This design problem pairs a nanobody, the single binding domain of a heavy-chain-only antibody, with 4-hydroxybenzoyl-CoA thioesterase from Bacillales, an enzyme that cleaves a thioester bond. Everything here is computed, structures and binding effects alike: none of these proteins has been made or tested.

The target chain: MVVEYSFRVKWGNTDAAGIVFYPNFYKWMDEATHEYFTAIAFPSSTLFVEQQVGTPLLEANCQFKSPLFFEDQVTVRSVVVELHQKVFKISHTFLRNEKLIAEGFEIRAWTSFKEKPKAYPIPDQVREKMMPKETLNR

The starting binder, which is the first template: QVQLQESGGGLVQPGGSLRLSCAASGFTFSIVLMRWYRQAPGEEREFVAFISAGGGTTNYADSVKGRFTISRDNGKNTLYLQMNSLKPEDTAVYFCVALNPRYLESWGQGTQVTVSS

Computed backbone of the complex, before any changes:
Amino acid sequence: MVVEYSFRVKWGNTDAAGIVFYPNFYKWMDEATHEYFTAIAFPSSTLFVEQQVGTPLLEANCQFKSPLFFEDQVTVRSVVVELHQKVFKISHTFLRNEKLIAEGFEIRAWTSFKEKPKAYPIPDQVREKMMPKETLNR
Amino acid sequence: QVQLQESGGGLVQPGGSLRLSCAASGFTFSIVLMRWYRQAPGEEREFVAFISAGGGTTNYADSVKGRFTISRDNGKNTLYLQMNSLKPEDTAVYFCVALNPRYLESWGQGTQVTVSS
């Protein structure tokens, strides 16, 4: 399932040269992951409040291809590309007007916070939403 | 119109190699996520490999990891699959797949790969 997250670059996202500085890409990847979980019907806030579950970050990576400027309209496309027992990898692609701006990924663990944090298997209903079984071509 | 055309399939002996190509047209290839799938006779379609738009992220099915390499040339609008150390269980029709915006998938016609003694 591919999920899109769109935003417009704000003044506070830019440096003195008028260019978006790199930490914002990591902030936007994090936001895109939460939008992804909302789109698959498992909002991050609901997971935490009701189940004491979160998806802490194990690794993040971003490659920057082109600069962004104030008021640029950006779309981030997110898709789970690896799905393991307790861990998943989510890809993020940053676009402006059909131009690749950046691409990266996050690796996250399905984690219970009921006591000390501990990784658990990702529930089958969540796994199915992330990477549906492709038994037939529609 | 979106068009995906696979080529490079054929008959090869176990342990051999093939390189599949997928020529893309009708869309901006350089911003589109790409996958390879395969389907053996009487079986479900199986994920093989994934590559990000810029090529910075790749992922593989466990059954092919270390043997297959997905790549792309955005200047030529072409996706590749290098298949090394081929086994009889790799025998299948291989499909090139474009992940379009708004969750639409575009599929090629497929190319047959046969690994046999």

Residues are numbered straight along each chain. How does the starting design sit? In the model, its three CDR loops lie across target strands rich in both greasy and charged residues. In CDR1, T28 hydrogen-bonds to target E98, and I31 packs on L95, E98 and K99. In CDR2, F50 covers V81, N59 pairs with E82, and the stretch from S52 to G56 lines up along E103. In CDR3, P101 rests on R77, while E105 sits near E134, a like charge.

## Variant 1: L33->N

Q: Binder L33, in CDR1, makes light contact with target V79 and T93. What happens when the mutation L33->N puts a polar amide there?

A: It ranks worse, and the template stays. The model doesn't settle on a placement for N33, so no new contacts can be read. A likely reason is that a polar side chain suits the greasy surface near V79 less well than leucine does.

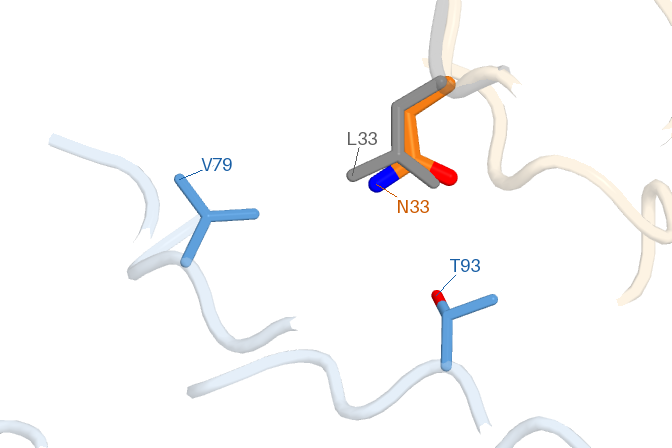
L33->N near target V79 and T93, laid onto the earlier design's pose, with the old side chain gray, the new one orange and the target blue. Here and below, any dashes link polar atoms that lie close in one sampled model; only those that persist from model to model count as bonds in the text.

## Variant 2: N59->R

Q: N59, at the far end of CDR2, hydrogen-bonds to target E82 and packs against it. Does N59->R, which brings a positive charge toward that acid, help or hurt?

A: It is expected to hurt, so N59 remains. The position of R59 is left uncertain. Charge alone would favor arginine beside E82, so its extra bulk may be the problem.

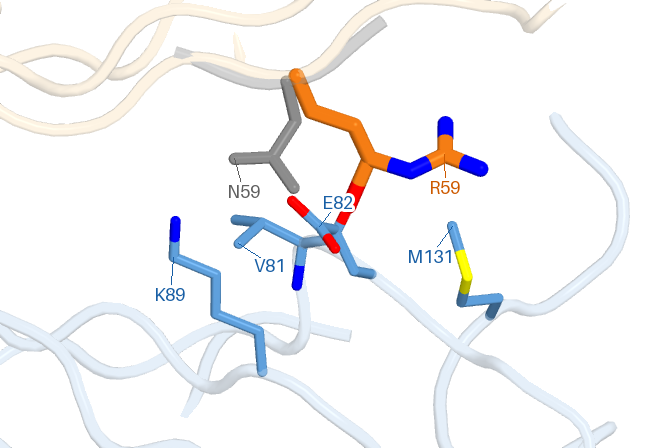
N59->R, with target V81, E82, K89 and M131.

## Variant 3: I31->N

Q: I31, in CDR1, packs on target L95, E98 and K99. Can asparagine take over through I31->N?

A: The variant is predicted to bind more weakly, and the template is unchanged. N31 has no reliable modelled position. Asparagine probably gives up greasy contact, particularly with L95.

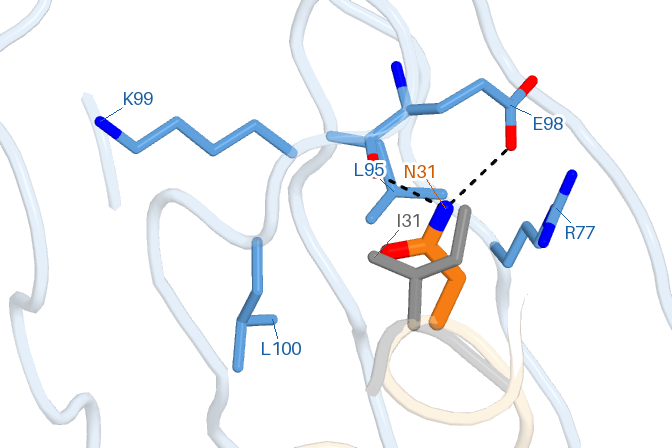
I31->N, with target R77, L95, E98, K99 and L100.

## Variant 4: N100->D

Q: N100, in CDR3, has no steady contact with the target. Does N100->D, which swaps a neutral amide for a negative charge, change anything?

A: It ranks better, and D100 joins the template. Yet D100 has no steady target contact either, so the contacts don't explain the gain.

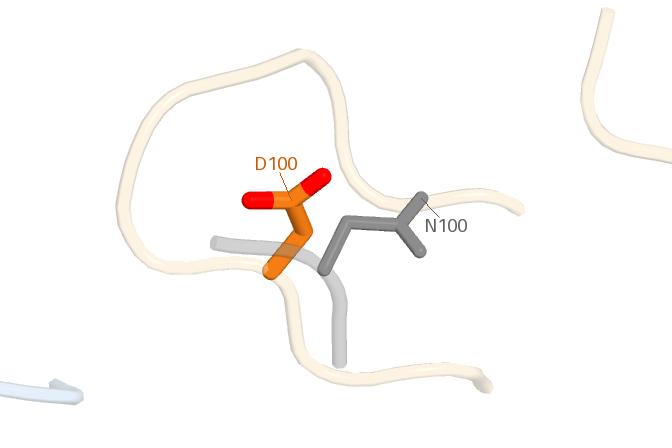
N100->D in CDR3, where no target residue is close enough to be drawn.

## Variant 5: F50->Y with E105->R

Q: Two mutations arrive together. F50, in CDR2, packs on target V79, V81 and S91; E105, in CDR3, now has no steady contact. What do F50->Y and E105->R do as a pair?

A: The pair is predicted to bind more tightly, and both changes are carried forward. Y50 packs on V81 and E82 and hydrogen-bonds to E82, while R105 lightly touches P132 and T135. Nearby, L33 now packs on V81, though N59 no longer does. Tyrosine's hydroxyl offers a polar partner for E82 that phenylalanine lacks, but the two mutations can't be credited separately.

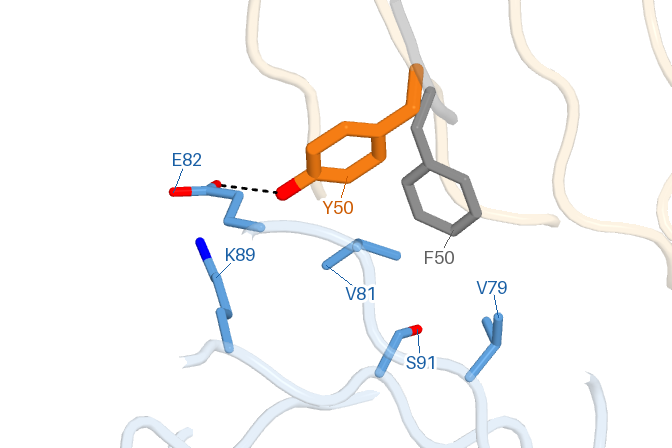
F50->Y, with target V79, V81, E82, K89 and S91.

## Variant 6: Y50->K

Q: Y50 now packs on target V81 and E82 and hydrogen-bonds to E82. Would the positive charge of Y50->K serve the acid better?

A: It ranks far worse, and Y50 stays. No trustworthy placement emerges for K50. Lysine has no aromatic ring to cover V81, which may outweigh any attraction to E82.

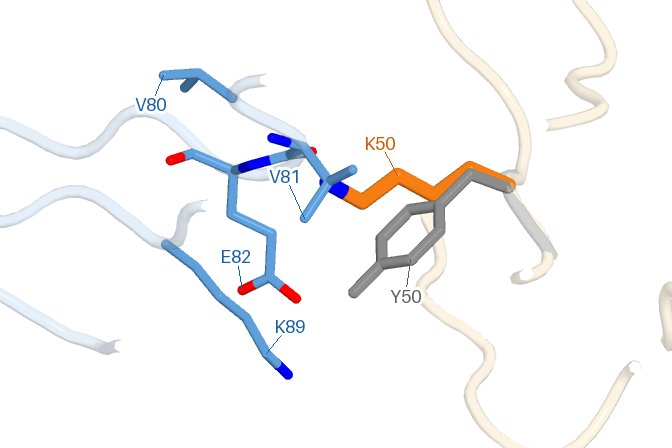
Y50->K near target V80, V81, E82 and K89, laid onto the earlier design's pose.

## Variant 7: S52->K with T57->V

Q: In CDR2, S52 hydrogen-bonds to target E103, and T57 brushes K89 and F105. How do S52->K and T57->V fare together?

A: They are expected to hurt badly, and neither is kept. Both new side chains are left without a dependable position. Lysine may be too long for serine's place beside E103, but the loss can't be assigned to either mutation.

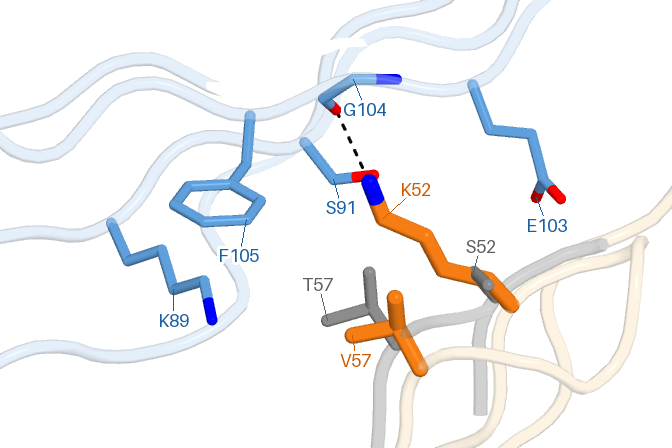
S52->K and T57->V, with target K89, S91, E103, G104 and F105.

## Variant 8: T28->I with Y50->M

Q: T28 hydrogen-bonds to target E98; Y50 packs on V81 and E82 and hydrogen-bonds to E82. What if both become greasy, through T28->I and Y50->M?

A: This variant is predicted to bind far more weakly, so the template holds. I28 still packs on E98 and M50 on V81, but both hydrogen bonds to acids are gone. N59 gains one to K89, while L33 loses its packing on V81. Greasy side chains can't replace those polar links, a plausible reason for the drop, though the two changes aren't separated.

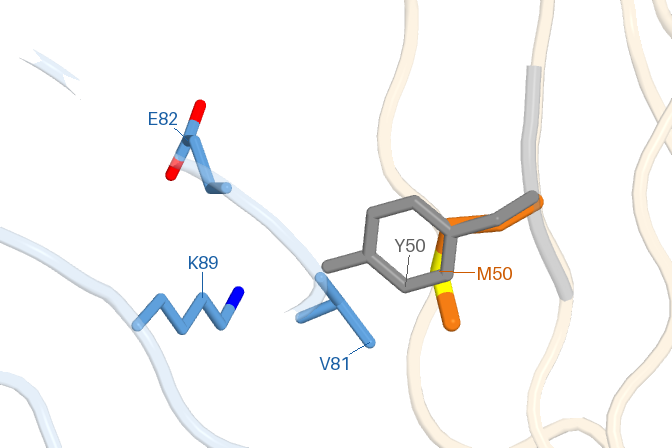
Y50->M, with target V81, E82 and K89.

## Variant 9: G55->V, G56->S and L104->I

Q: In CDR2, G55 lightly touches target E103, and G56 makes backbone hydrogen bonds to Q63 and E103. L104, in CDR3, has no steady contact. What do G55->V, G56->S and L104->I do together?

A: The trio ranks better and all three enter the template. V55 makes a backbone hydrogen bond to E103. S56 packs on Q63 and E103 and hydrogen-bonds to E103 through both backbone and side chain, though its backbone link to Q63 is lost. I104 still touches nothing steadily. Serine's added hydroxyl may contribute, but no single mutation earns the credit.

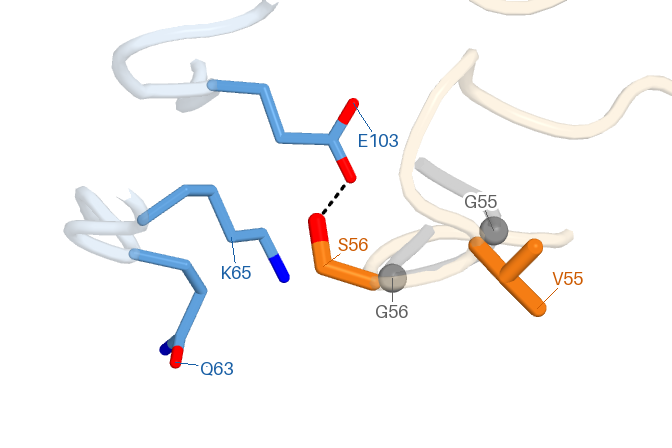
G55->V and G56->S, with target Q63, K65 and E103.

## Variant 10: D100->V

Q: D100, carried in CDR3, now lightly touches target R77. What does D100->V do by removing its charge?

A: It is expected to hurt badly; D100 stays. V100 can't be placed with confidence. Valine cannot offer the negative charge that suits R77, which is a likely part of the loss.

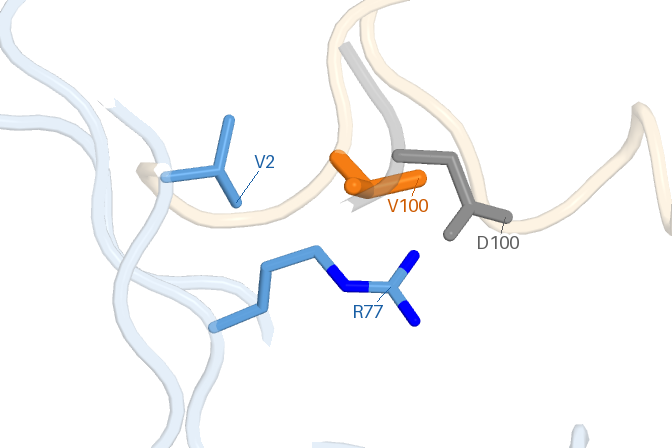
D100->V near target V2 and R77, laid onto the earlier design's pose.

## Variant 11: T28->K, A53->R and L99->M

Q: T28 hydrogen-bonds to target E98, A53 makes a backbone hydrogen bond to E103, and L99, in CDR3, grazes V2, R77 and V79. What follows from T28->K, A53->R and L99->M?

A: Together they rank far worse, and none is adopted. The model gives no firm position for any of the three. Two added positive charges near acids evidently don't rescue the variant; large side chains may crowd the surface, but the contacts can't say which change matters.

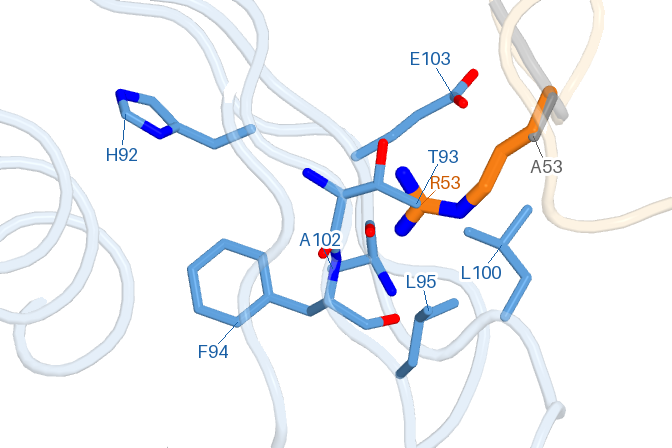
A53->R near target H92, T93, F94, L95, L100, A102 and E103, laid onto the earlier design's pose.

## Variant 12: P101->V

Q: P101, in CDR3, packs on target V2, E4 and R77. Can valine, also greasy, stand in through P101->V?

A: The variant ranks worse, and proline stays. V101 keeps E4 and R77 but loses V2. Elsewhere the picture looks favorable: Y103 packs on M1, R105 packs on E134 and forms a salt bridge with it, and R102 moves away from the like charge of R77. The contacts therefore don't explain the result well; the lost contact with V2 is only a clue.

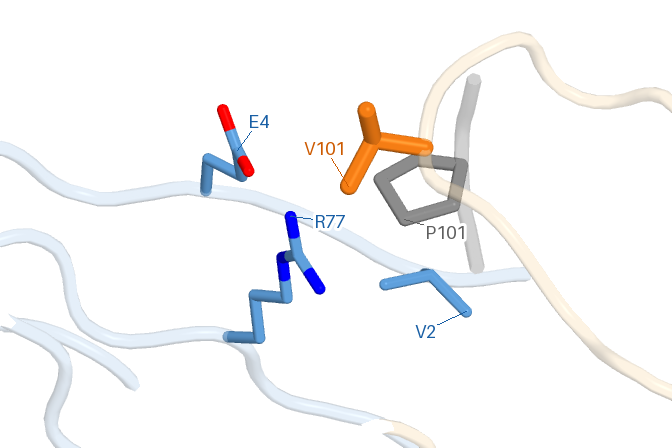
P101->V, with target V2, E4 and R77.

## Variant 13: Y50->V, S52->N and A53->N

Q: Y50 packs on target V81 and hydrogen-bonds to E82; S52 and A53 both hydrogen-bond to E103, A53 through its backbone. What if Y50->V, S52->N and A53->N come at once?

A: The combination is predicted to bind far more weakly, and the template stands. None of the new residues has a dependable modelled position. Valine lacks tyrosine's ring and hydroxyl, which may account for some of the loss, but the three effects remain tangled.

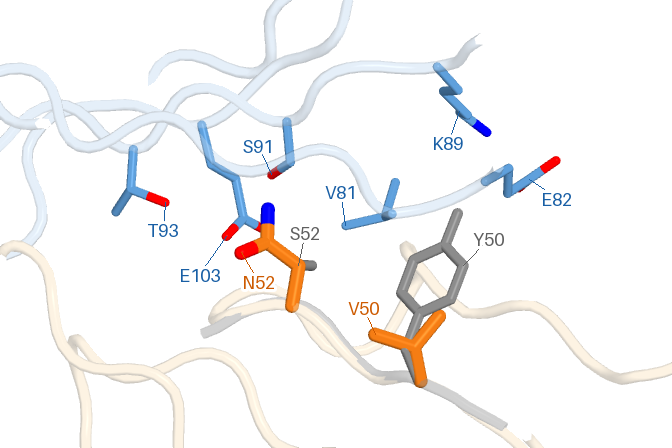
Y50->V and S52->N near target V81, E82, K89, S91, T93 and E103, laid onto the earlier design's pose.

## Variant 14: T28->R

Q: T28 hydrogen-bonds to target E98. Does T28->R, tested alone, make more of that acid?

A: It ranks worse, so T28 remains. Even so, R28 forms a salt bridge with E98, packs on it and hydrogen-bonds to its backbone. Farther off, binder R45 stops packing on E134. That loss is one possible cost, but the contacts around position 28 don't explain the ranking.

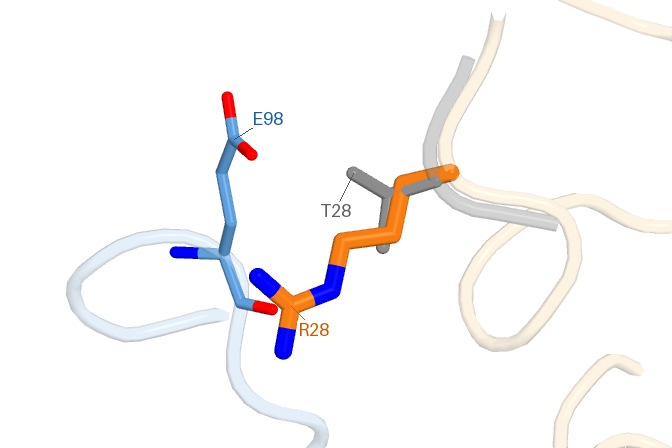
T28->R, with target E98.

## Variant 15: A53->R with S56->P

Q: A53 makes a backbone hydrogen bond to target E103. S56 packs on Q63 and E103 and hydrogen-bonds to E103 through backbone and side chain. How do A53->R and S56->P do?

A: They are expected to hurt badly, and both are dropped. Neither new residue is confidently placed. Proline has no hydroxyl and no backbone N-H to offer, which fits the loss at position 56, though A53->R may share the blame.

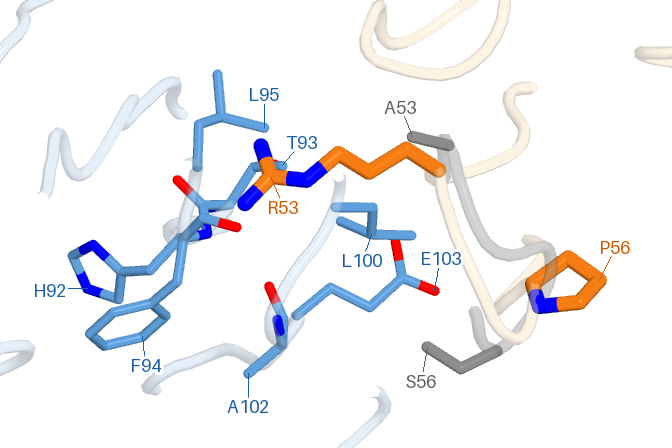
A53->R and S56->P near target H92, T93, F94, L95, L100, A102 and E103, laid onto the earlier design's pose.

## Variant 16: Y50->W, R102->Q and S106->G

Q: Y50 packs on target V81 and E82 and hydrogen-bonds to E82. R102, in CDR3, forms a salt bridge with E98 despite lying near R77, and S106 has no steady contact. What do Y50->W, R102->Q and S106->G do?

A: The trio ranks far worse; the template is untouched. W50 still packs on V81 but loses E82, Q102 and G106 have no steady contacts, and R45 no longer packs on E134. Neutral glutamine can't keep the salt bridge with E98, a plausible part of the loss, but the changes aren't isolated.

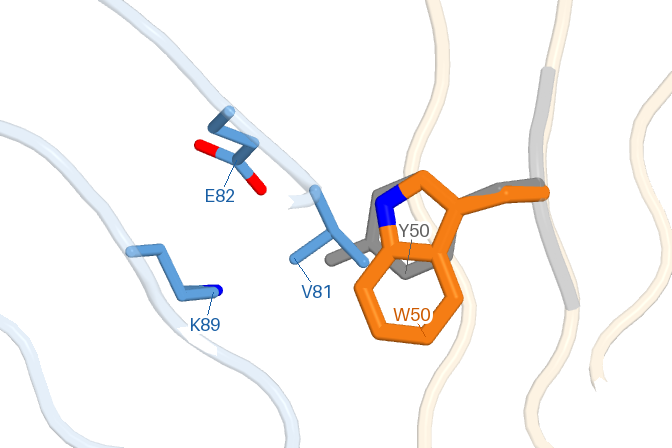
Y50->W, with target V81, E82 and K89.

## Variant 17: L33->G with T57->V

Q: L33 packs on target V81, and T57 lightly touches K89, E103 and F105. What happens with L33->G and T57->V?

A: The pair is predicted to bind far more weakly, and neither mutation is kept. G33 has no steady contact, while V57 packs on G104. Y50 shifts from E82 to S91, packing on it and hydrogen-bonding to it, and F47 picks up M131. Glycine has no side chain to cover V81, a likely contributor, though T57->V is not ruled out.

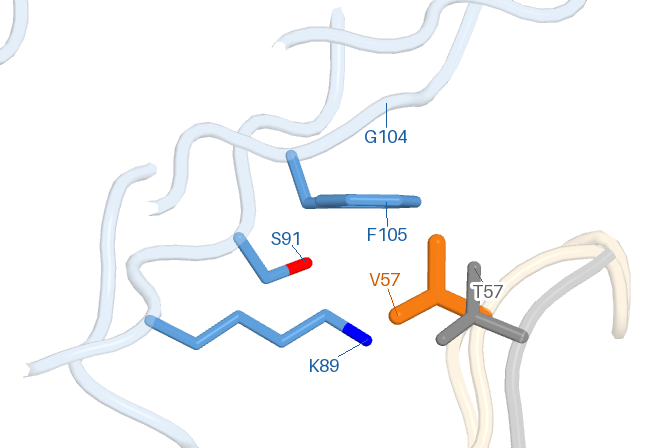
T57->V, with target K89, S91, G104 and F105.

## The final design

The last template is the best overall. It carries N100->D, F50->Y, E105->R, G55->V, G56->S and L104->I, and is predicted to bind far more tightly than the start.

The final binder: QVQLQESGGGLVQPGGSLRLSCAASGFTFSIVLMRWYRQAPGEEREFVAYISAGVSTTNYADSVKGRFTISRDNGKNTLYLQMNSLKPEDTAVYFCVALDPRYIRSWGQGTQVTVSS

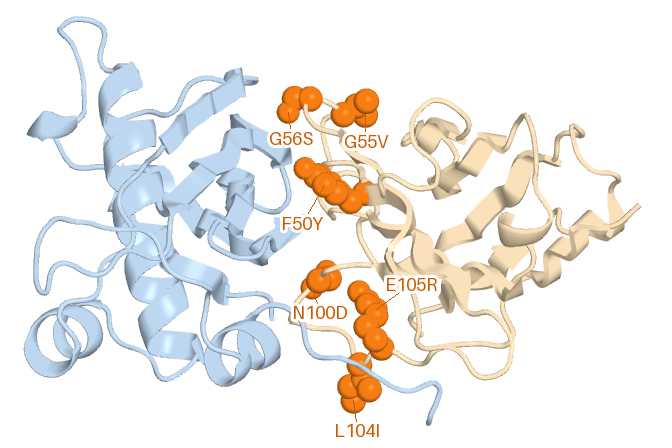
The whole final complex, with the target pale blue, the binder pale orange and the side chains that differ from the start as orange spheres.

## What this target wants from a binder

In CDR1, the predictions favor greasy side chains at 31 and 33, facing L95 and V81. Asparagine ranks worse at each when tested alone. At 28, threonine's modest link to E98 is preferred to arginine's stronger-looking one; isoleucine and lysine also lose there, but only in company.

In CDR2, position 50 wants an aromatic ring that covers V81 and a hydroxyl that reaches E82. Lysine fails alone; methionine, valine and tryptophan fail alongside other changes, and tyrosine's own gain over phenylalanine came with E105->R. Asparagine at 59 beats arginine. Small residues at 52, 53 and 56 suit the run along E103, though every test of these three was a combination, as were both losses with valine at 57.

In CDR3, aspartate at 100 has the clearest support: it ranks above both asparagine and valine in single changes. Proline at 101 beats valine, for reasons the contacts leave open. R102 is worth keeping for its salt bridge with E98, but its replacement was never tested alone.

What should a designer avoid? Above all, the assumption that an acidic target patch calls for more positive charge. Arginine at 28 or 59 and lysine at 50 each sit near an acid, and each ranks worse. The predictions favor side chains that fit the surface over those that merely bring the opposite charge.